The target was a short-chain dehydrogenase/reductase (SDR) from Alteromonadaceae: MSADIRLDFSNKRALVIGSEKGIGAAVKHQLLNAGCDVVGTSRTTTDDPSVLPLDLSNAESVDAFIQCIEQDFTFDYLIHNAGIILPEPADMLSADAIKTVCDVNLVSPLKILSAVAGQMKSRKHGKIVGIASIASVVSKPNSVVYSSSKSGFVGALRSLAVELAEYGILVNSVSPGPTSTEMIERWVSDEKQKEIARTIPLKRLACVDDIANVVLFLCSDLNTYITAQNIIVDGGFTST

The starting binder was a nanobody, numbered here sequentially along its chain: EVQLVESGGGLVQAGGSLRLSCVASGIKFSSYSGAWYRQPPGNERDWVATIMVDTPYYADSVKGRFTVSRDNAKNTLYLQMNSLEPEDTATYYCWDFKHMIWGQGTLVTVSS

In silico complex, binder last:
Amino acid sequence: MSADIRLDFSNKRALVIGSEKGIGAAVKHQLLNAGCDVVGTSRTTTDDPSVLPLDLSNAESVDAFIQCIEQDFTFDYLIHNAGIILPEPADMLSADAIKTVCDVNLVSPLKILSAVAGQMKSRKHGKIVGIASIASVVSKPNSVVYSSSKSGFVGALRSLAVELAEYGILVNSVSPGPTSTEMIERWVSDEKQKEIARTIPLKRLACVDDIANVVLFLCSDLNTYITAQNIIVDGGFTST
Amino acid sequence: EVQLVESGGGLVQAGGSLRLSCVASGIKFSSYSGAWYRQPPGNERDWVATIMVDTPYYADSVKGRFTVSRDNAKNTLYLQMNSLEPEDTATYYCWDFKHMIWGQGTLVTVSS
Repeated sequence: MSADIRLDFSNKRALVIGSEKGIGAAVKHQLLNAGCDVVGTSRTTTDDPSVLPLDLSNAESVDAFIQCIEQDFTFDYLIHNAGIILPEPADMLSADAIKTVCDVNLVSPLKILSAVAGQMKSRKHGKIVGIASIASVVSKPNSVVYSSSKSGFVGALRSLAVELAEYGILVNSVSPGPTSTEMIERWVSDEKQKEIARTIPLKRLACVDDIANVVLFLCSDLNTYITAQNIIVDGGFTST
Repeated sequence: EVQLVESGGGLVQAGGSLRLSCVASGIKFSSYSGAWYRQPPGNERDWVATIMVDTPYYADSVKGRFTVSRDNAKNTLYLQMNSLEPEDTATYYCWDFKHMIWGQGTLVTVSS
């Protein structure tokens, strides 16, 4: 996305789940630069007063968060960008990993989606973007639970989109391909990163801004007719 | 007209206790959220504690020593500070997430 195109989000408020790292942080940064008020979330300590505590693996934390956002806030946008992966061979899935991944990637997000959808429906206003993964449409070894959770999340967003469309509310998922994040730079060797890049038609990993640009477009007033879609943003990865 | 006012600060010896209060006027405090921050002399403002409904959250440096609470009937947020240490010396501020406003601050000085 060229810096020559400026989207205006003045007098709007966004909720960004998982706002302090990776794609979520890029979305928050771009929304703030475009004049949007942003309420973020983080599981860990933060000095930013606009960031609320939220642990998606903890039902009590999720329930308290939902009560807060239902009572104290209204949002024009929800961007849901939190997830974990715990790779396991298909024949050795642990009950703990299944529960944790599904809770963080699907169950807790469903509760938050429902709460925000309720307020958007009553106001007949809002846009929702969920950050899924290309794991929702293609798969790799050791990702049965992850792919299940991300496919389920895409299905949930599609169903929500259909139900909310009559109220003028647009709901989409964005499915990133391989994306360069601080985690990838720290824990994945340069050689492995180059190997992954060679498999991508654009011959590079996405950066977080490649994904955030699409998220902002989907939330913007330029999006008048895209809903219930899973937008793959992967440099052509899944088409080869 | 609309403001948050902290009170209860002062000078205390290490190992002592203080209870801070934050009273809202001109607005009703959120019934569901509230936070305390502190600014040590010459430093940036640091997060101390947040309460979400009945669920409290604490910075590692104060965990086990500080307790955040609120009394909705009195429109007041509290911070009970026990086992105070010299590094707890700061101006303490309350924060209301609903209205996105700060209090005026109350100074806490912990001497050795």

All structures and binding effects were computed rather than measured, and may be mistaken.

The first variant carried F97Y in CDR3, where the phenylalanine lay against target L52. Predicted affinity rose, and the variant became the parent. The tyrosine also rested on L52, so the contacts did not explain the gain.

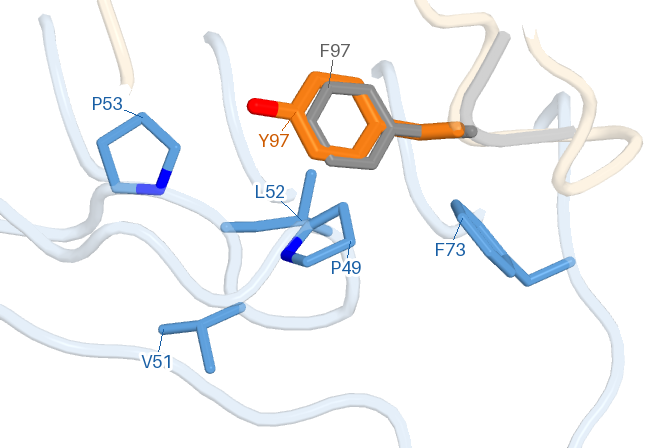
F97Y is shown with the old side chain in gray, the new in orange, and target P49, L52 and F73 in blue. Only one of the repeated predictions is pictured each time, with dashes for its possible hydrogen bonds; the text counts only contacts that most of the models share.

S31N and M100R altered a CDR1 serine hydrogen-bonded to target D72 and a CDR3 methionine touching target S50. The modelled interface improved, and both changes were kept. N31 made no lasting contact, but R100 formed a salt bridge with target D37, despite the nearby positive charge of target R13, and binder K98 gained one with D72. Charge pairing probably helped, although neither change was tested alone.

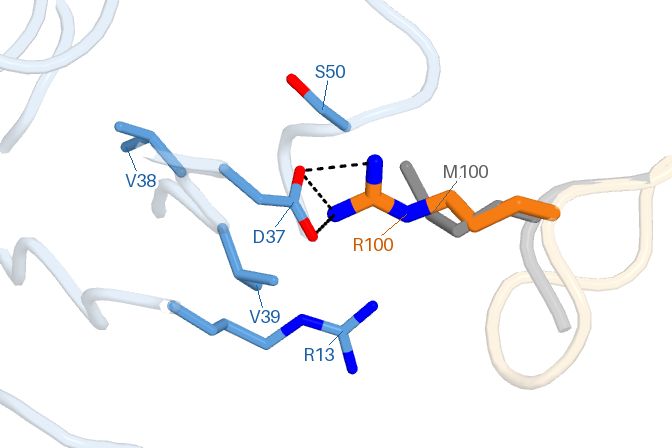
M100R is shown with target R13, D37 and S50.

V53G removed a CDR2 side chain that touched the target helix at A64 and Q67. This variant was a poorer predicted binder. Glycine held neither contact, suggesting that the valine supplied useful nonpolar packing.

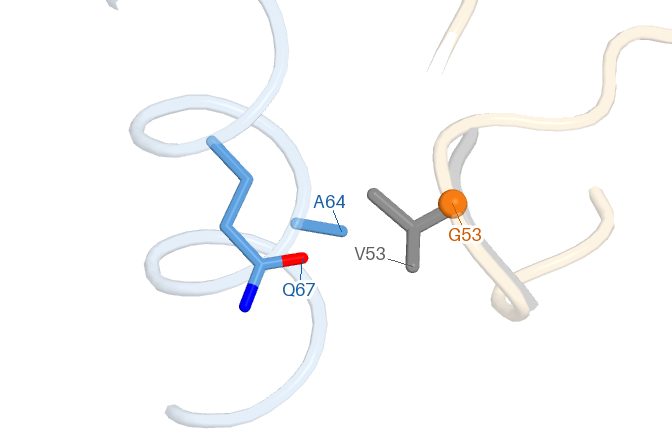
V53G is shown with target A64 and Q67.

S30L and Y32F came together in CDR1, where S30 hydrogen-bonded to target D72 and Y32 lay across target Q67, C68, Q71 and D72. Predicted affinity fell. L30 only grazed Q71, F32 scarcely reached D72, and binder V53 lost target A64. Either missing hydroxyl could have loosened the loop's hold on this largely polar stretch.

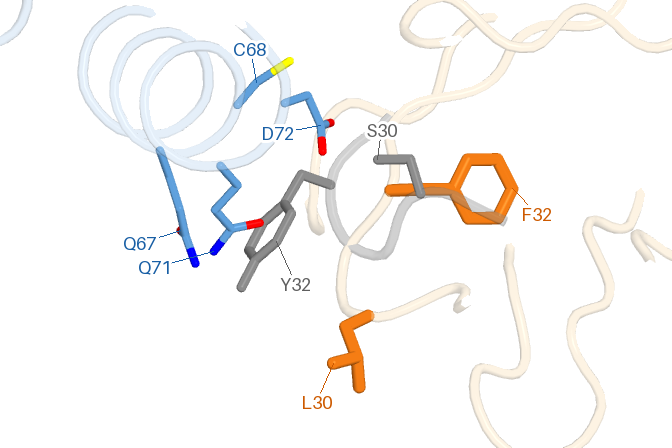
Y32F and S30L are shown with target Q67, C68, Q71 and D72.

Y32I replaced the same helix-facing tyrosine, while S33N replaced a serine that brushed target C68 and D72. The pair was predicted to destabilize the complex. N33 met C68 and hydrogen-bonded to D72, but I32 had no stable contact and binder S30 lost its bond to D72. The asparagine apparently could not offset these losses.

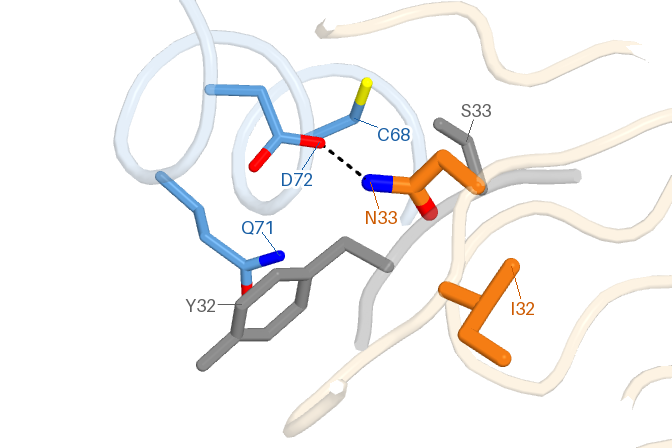
Y32I and S33N are shown near target C68, Q71 and D72, with the old binder overlaid on the new pose.

Y32N was combined with Y57T, exchanging both the tyrosine spanning target Q67 to D72 and a CDR2 tyrosine that touched target P53 and hydrogen-bonded to target S61. The modelled interface deteriorated. N32 retained only D72, T57 retained only P53, and binder K98 lost its salt bridge. The shorter side chains probably lacked the reach of the rings.

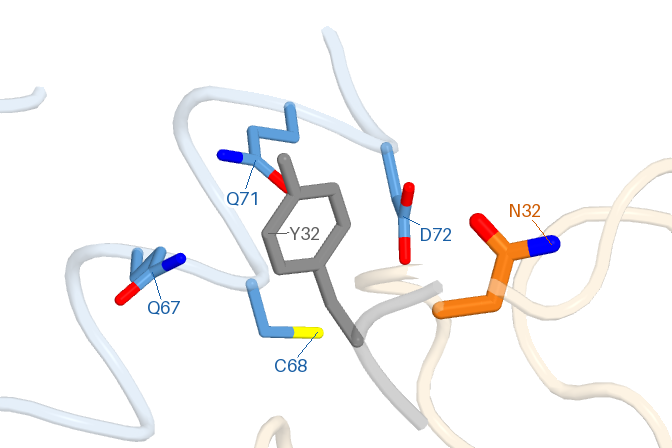
Y32N is shown with target Q67, C68, Q71 and D72.

K98S and R100K changed the CDR3 residues that formed salt bridges with target D72 and D37, respectively. The result was a poorer predicted binder. K100 still paired with D37, whereas S98 touched target D72 and F73 without a charge to offer. The lost bridge was a plausible cause, though its effect was not isolated.

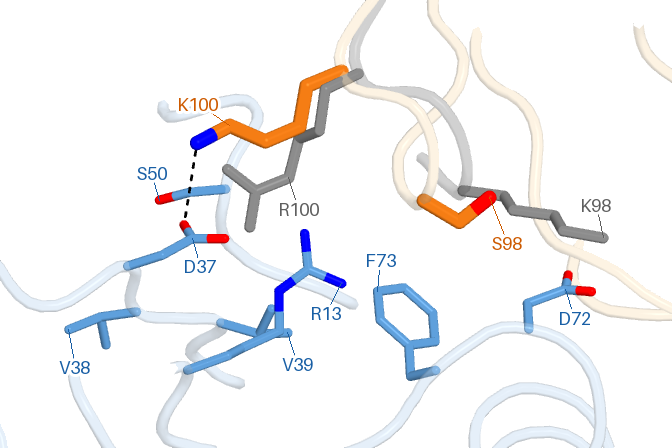
R100K and K98S are shown with target R13, D37, D72 and F73.

M52I and T55V were made in CDR2, where M52 contacted target L52, P53, F65 and C68, and T55 hydrogen-bonded to target E60. Predicted affinity rose, and this variant became the parent. I52 sat against P53, C68 and target A64, and V55 against E60 and A64. Compact nonpolar side chains may have suited the surface around the small alanine, but the gain could not be assigned to either one.

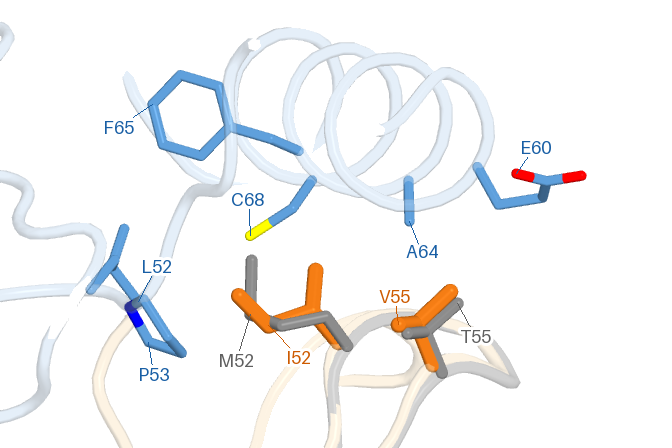
M52I and T55V are shown with target P53, E60, A64 and C68.

S30D and Y97T replaced the serine bonded to target D72 and the tyrosine that by now lay on target P49 and L52. The modelled interface deteriorated sharply. D30 made no persistent contact, T97 touched L52 and target F73 but not P49, and binder K98 lost its salt bridge. Repulsion between D30 and D72, loss of the ring, or both may have been responsible.

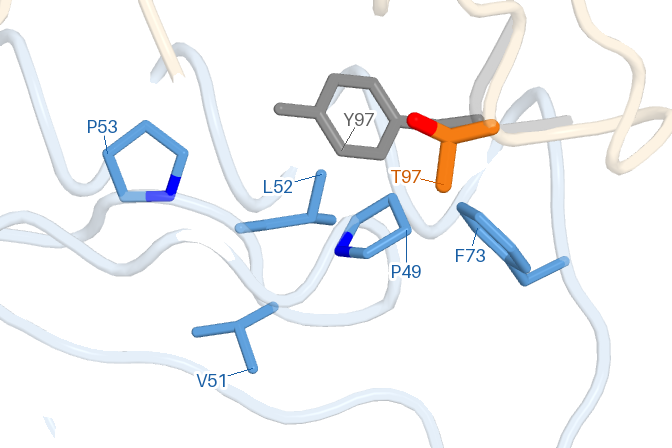
Y97T is shown with target P49, L52 and F73.

V55Y enlarged the CDR2 residue resting on target E60 and A64. Predicted affinity was essentially unchanged, and the parent kept its valine. The tyrosine hydrogen-bonded to target N58 and lay along N58, E60 and S61, apparently an even trade for the A64 contact.

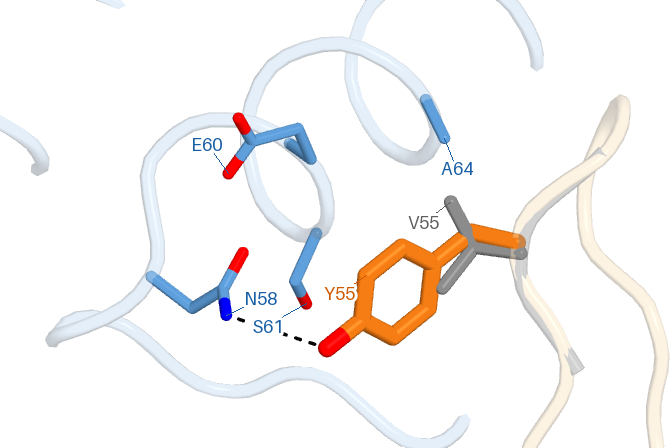
V55Y is shown with target N58, E60, S61 and A64.

S30G and V53G removed the hydroxyl bonded to target D72 and the side chain touching target A64 and Q67. They were predicted to destabilize the complex. G30 only skimmed D72, G53 had no lasting contact, and binder Y32 lost D72. Since V53G had been unfavorable alone, the share due to S30G remained uncertain.

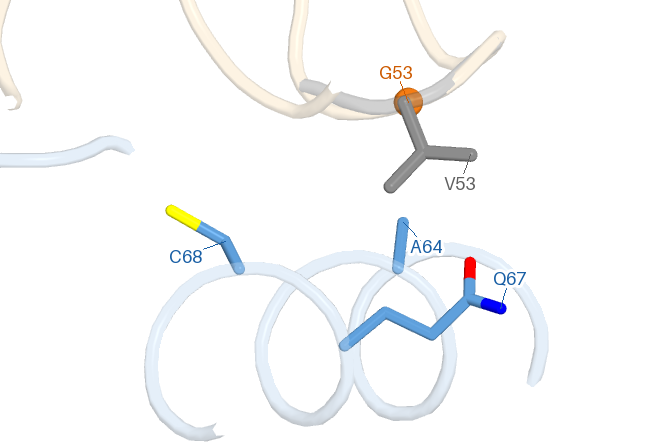
V53G is shown with target A64, Q67 and C68.

Y97K put a flexible, charged chain in place of the ring on target P49 and L52. This was a far poorer predicted binder. The lysine left both residues for target V39, S50 and F73, suggesting that it could not replace a broad aromatic face on the proline and leucine.

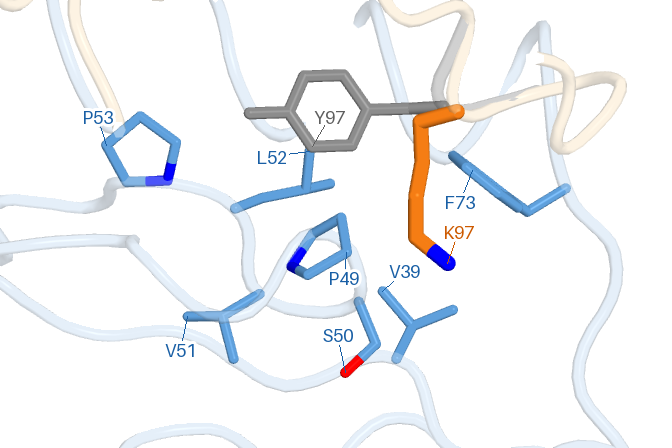
Y97K is shown with target V39, P49, S50, L52 and F73.

Y97R exchanged the same ring over target P49 and L52 for arginine. Predicted affinity fell. R97 formed a salt bridge with target D37, hydrogen-bonded to the backbone of target V38 and S50, and touched S50, L52 and F73. These additions apparently did not repay the loss of P49 and the cost of stripping water from a charged group.

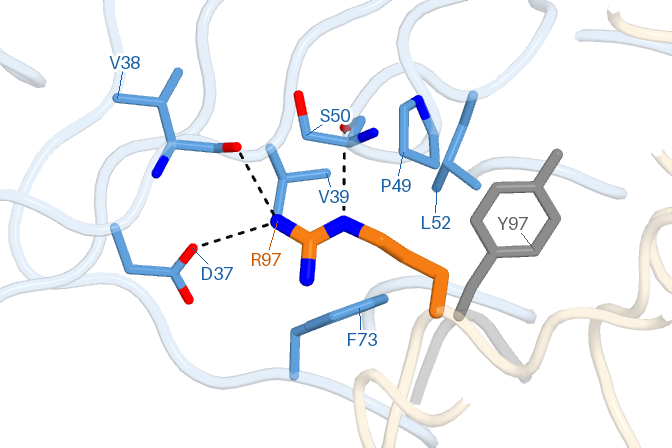
Y97R is shown with target D37, V38, S50, L52 and F73.

V53L and K98T altered the valine on target A64 and Q67 and the lysine paired with target D72. The modelled interface deteriorated. L53 kept the valine's partners and T98 hydrogen-bonded to D72, but the salt bridge was gone and binder Y32 lost Q67. The missing charge or crowding by the larger leucine could have accounted for this.

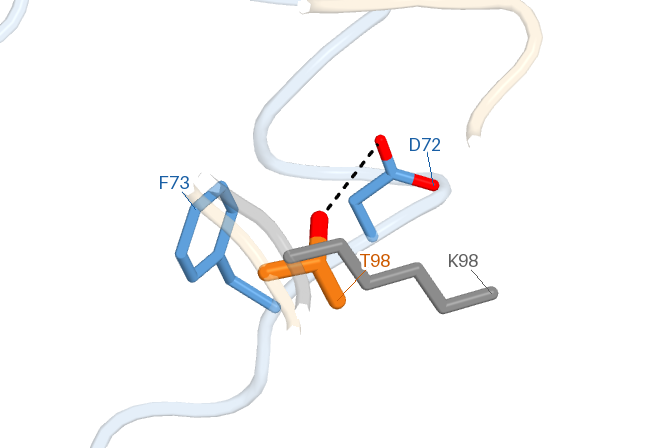
K98T is shown with target D72 and F73.

Y32W and W95V changed the tyrosine on the target helix and a CDR3 tryptophan that lay against target P49 and hydrogen-bonded to its backbone. Predicted affinity fell steeply. W32 found no stable contact, and V95 touched P49 without the hydrogen bond. Binder S30 and K98 lost their bonds to target D72, although binder Y37 gained a hydrogen bond to the backbone of target T46 and binder V53 reached target C68. Such scattered effects suggested that the nanobody had shifted.

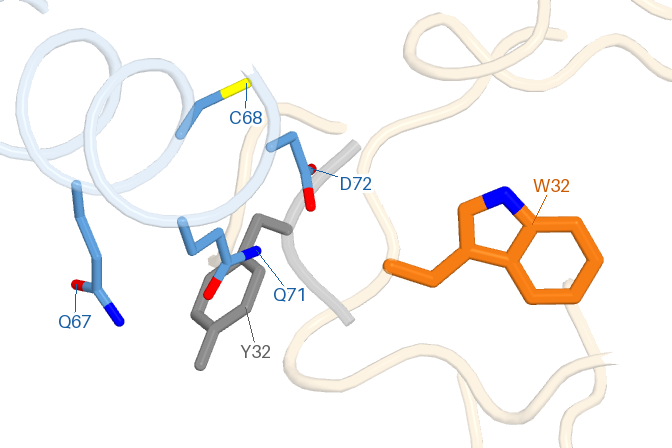
Y32W is shown with target Q67, C68, Q71 and D72.

T50I replaced a CDR2 threonine in contact with target P53. The change was predicted to destabilize the complex. I50 still touched P53, but binder I52 lost target C68, perhaps because the added bulk displaced it.

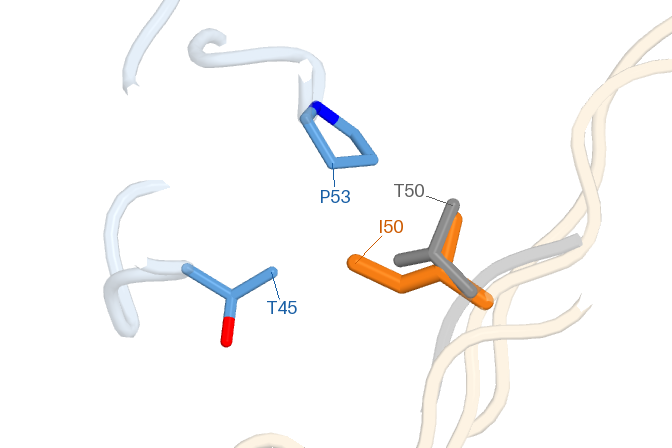
T50I is shown with target T45 and P53.

Y32L and S33R replaced the tyrosine covering target Q67, C68, Q71 and D72 and the serine lightly touching C68 and D72. The variant was a poorer predicted binder. R33 met C68 and formed a salt bridge with D72, but L32 had no persistent contact and binder S30 lost its hydrogen bond. An added charge pair seemed insufficient to replace those interactions.

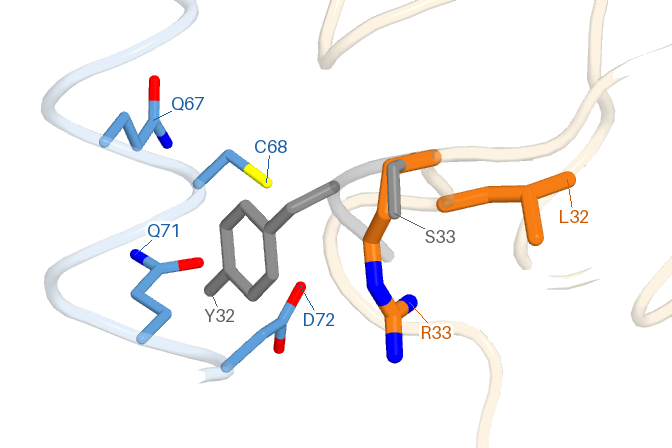
Y32L and S33R are shown with target Q67, C68, Q71 and D72.

The best design carried S31N, M52I, T55V, F97Y and M100R, and was a far better predicted binder than the starting nanobody, with a confidently modelled interface: EVQLVESGGGLVQAGGSLRLSCVASGIKFSNYSGAWYRQPPGNERDWVATIIVDVPYYADSVKGRFTVSRDNAKNTLYLQMNSLEPEDTATYYCWDYKHRIWGQGTLVTVSS

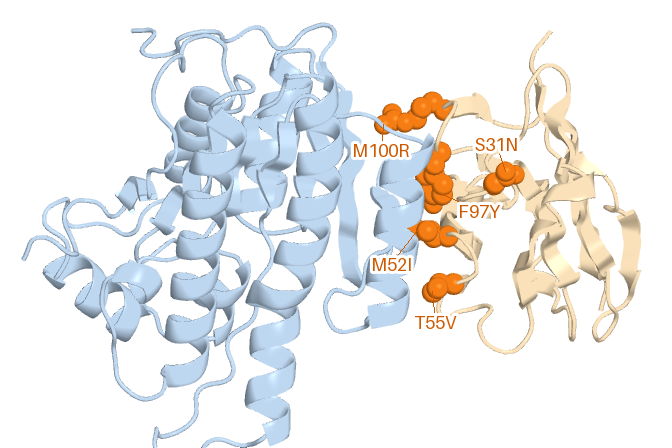
The final complex is shown with the target in pale blue, the binder in pale orange, and the side chains that differ from the start as orange spheres.

Overall, the predictions favored a binder with aromatic residues on two parts of the target: Y32 across the helix from Q67 to D72, and W95 and Y97 around target P49 and L52. In CDR2 they favored the branched nonpolar residues I52, V53 and V55 around target A64, with T50 and Y57 on target P53; position 55 also tolerated tyrosine. The acidic target residues were best met by binder S30 and K98 at D72 and by binder R100 at D37.

The predictions argued against lysine or arginine at binder position 97, glycine at 53 and isoleucine at 50. Every variant that replaced binder S30, Y32, Y57, W95 or K98 also fared worse, although always alongside a second change. New salt bridges did not rescue predicted affinity in variants that gave up a well-seated tyrosine.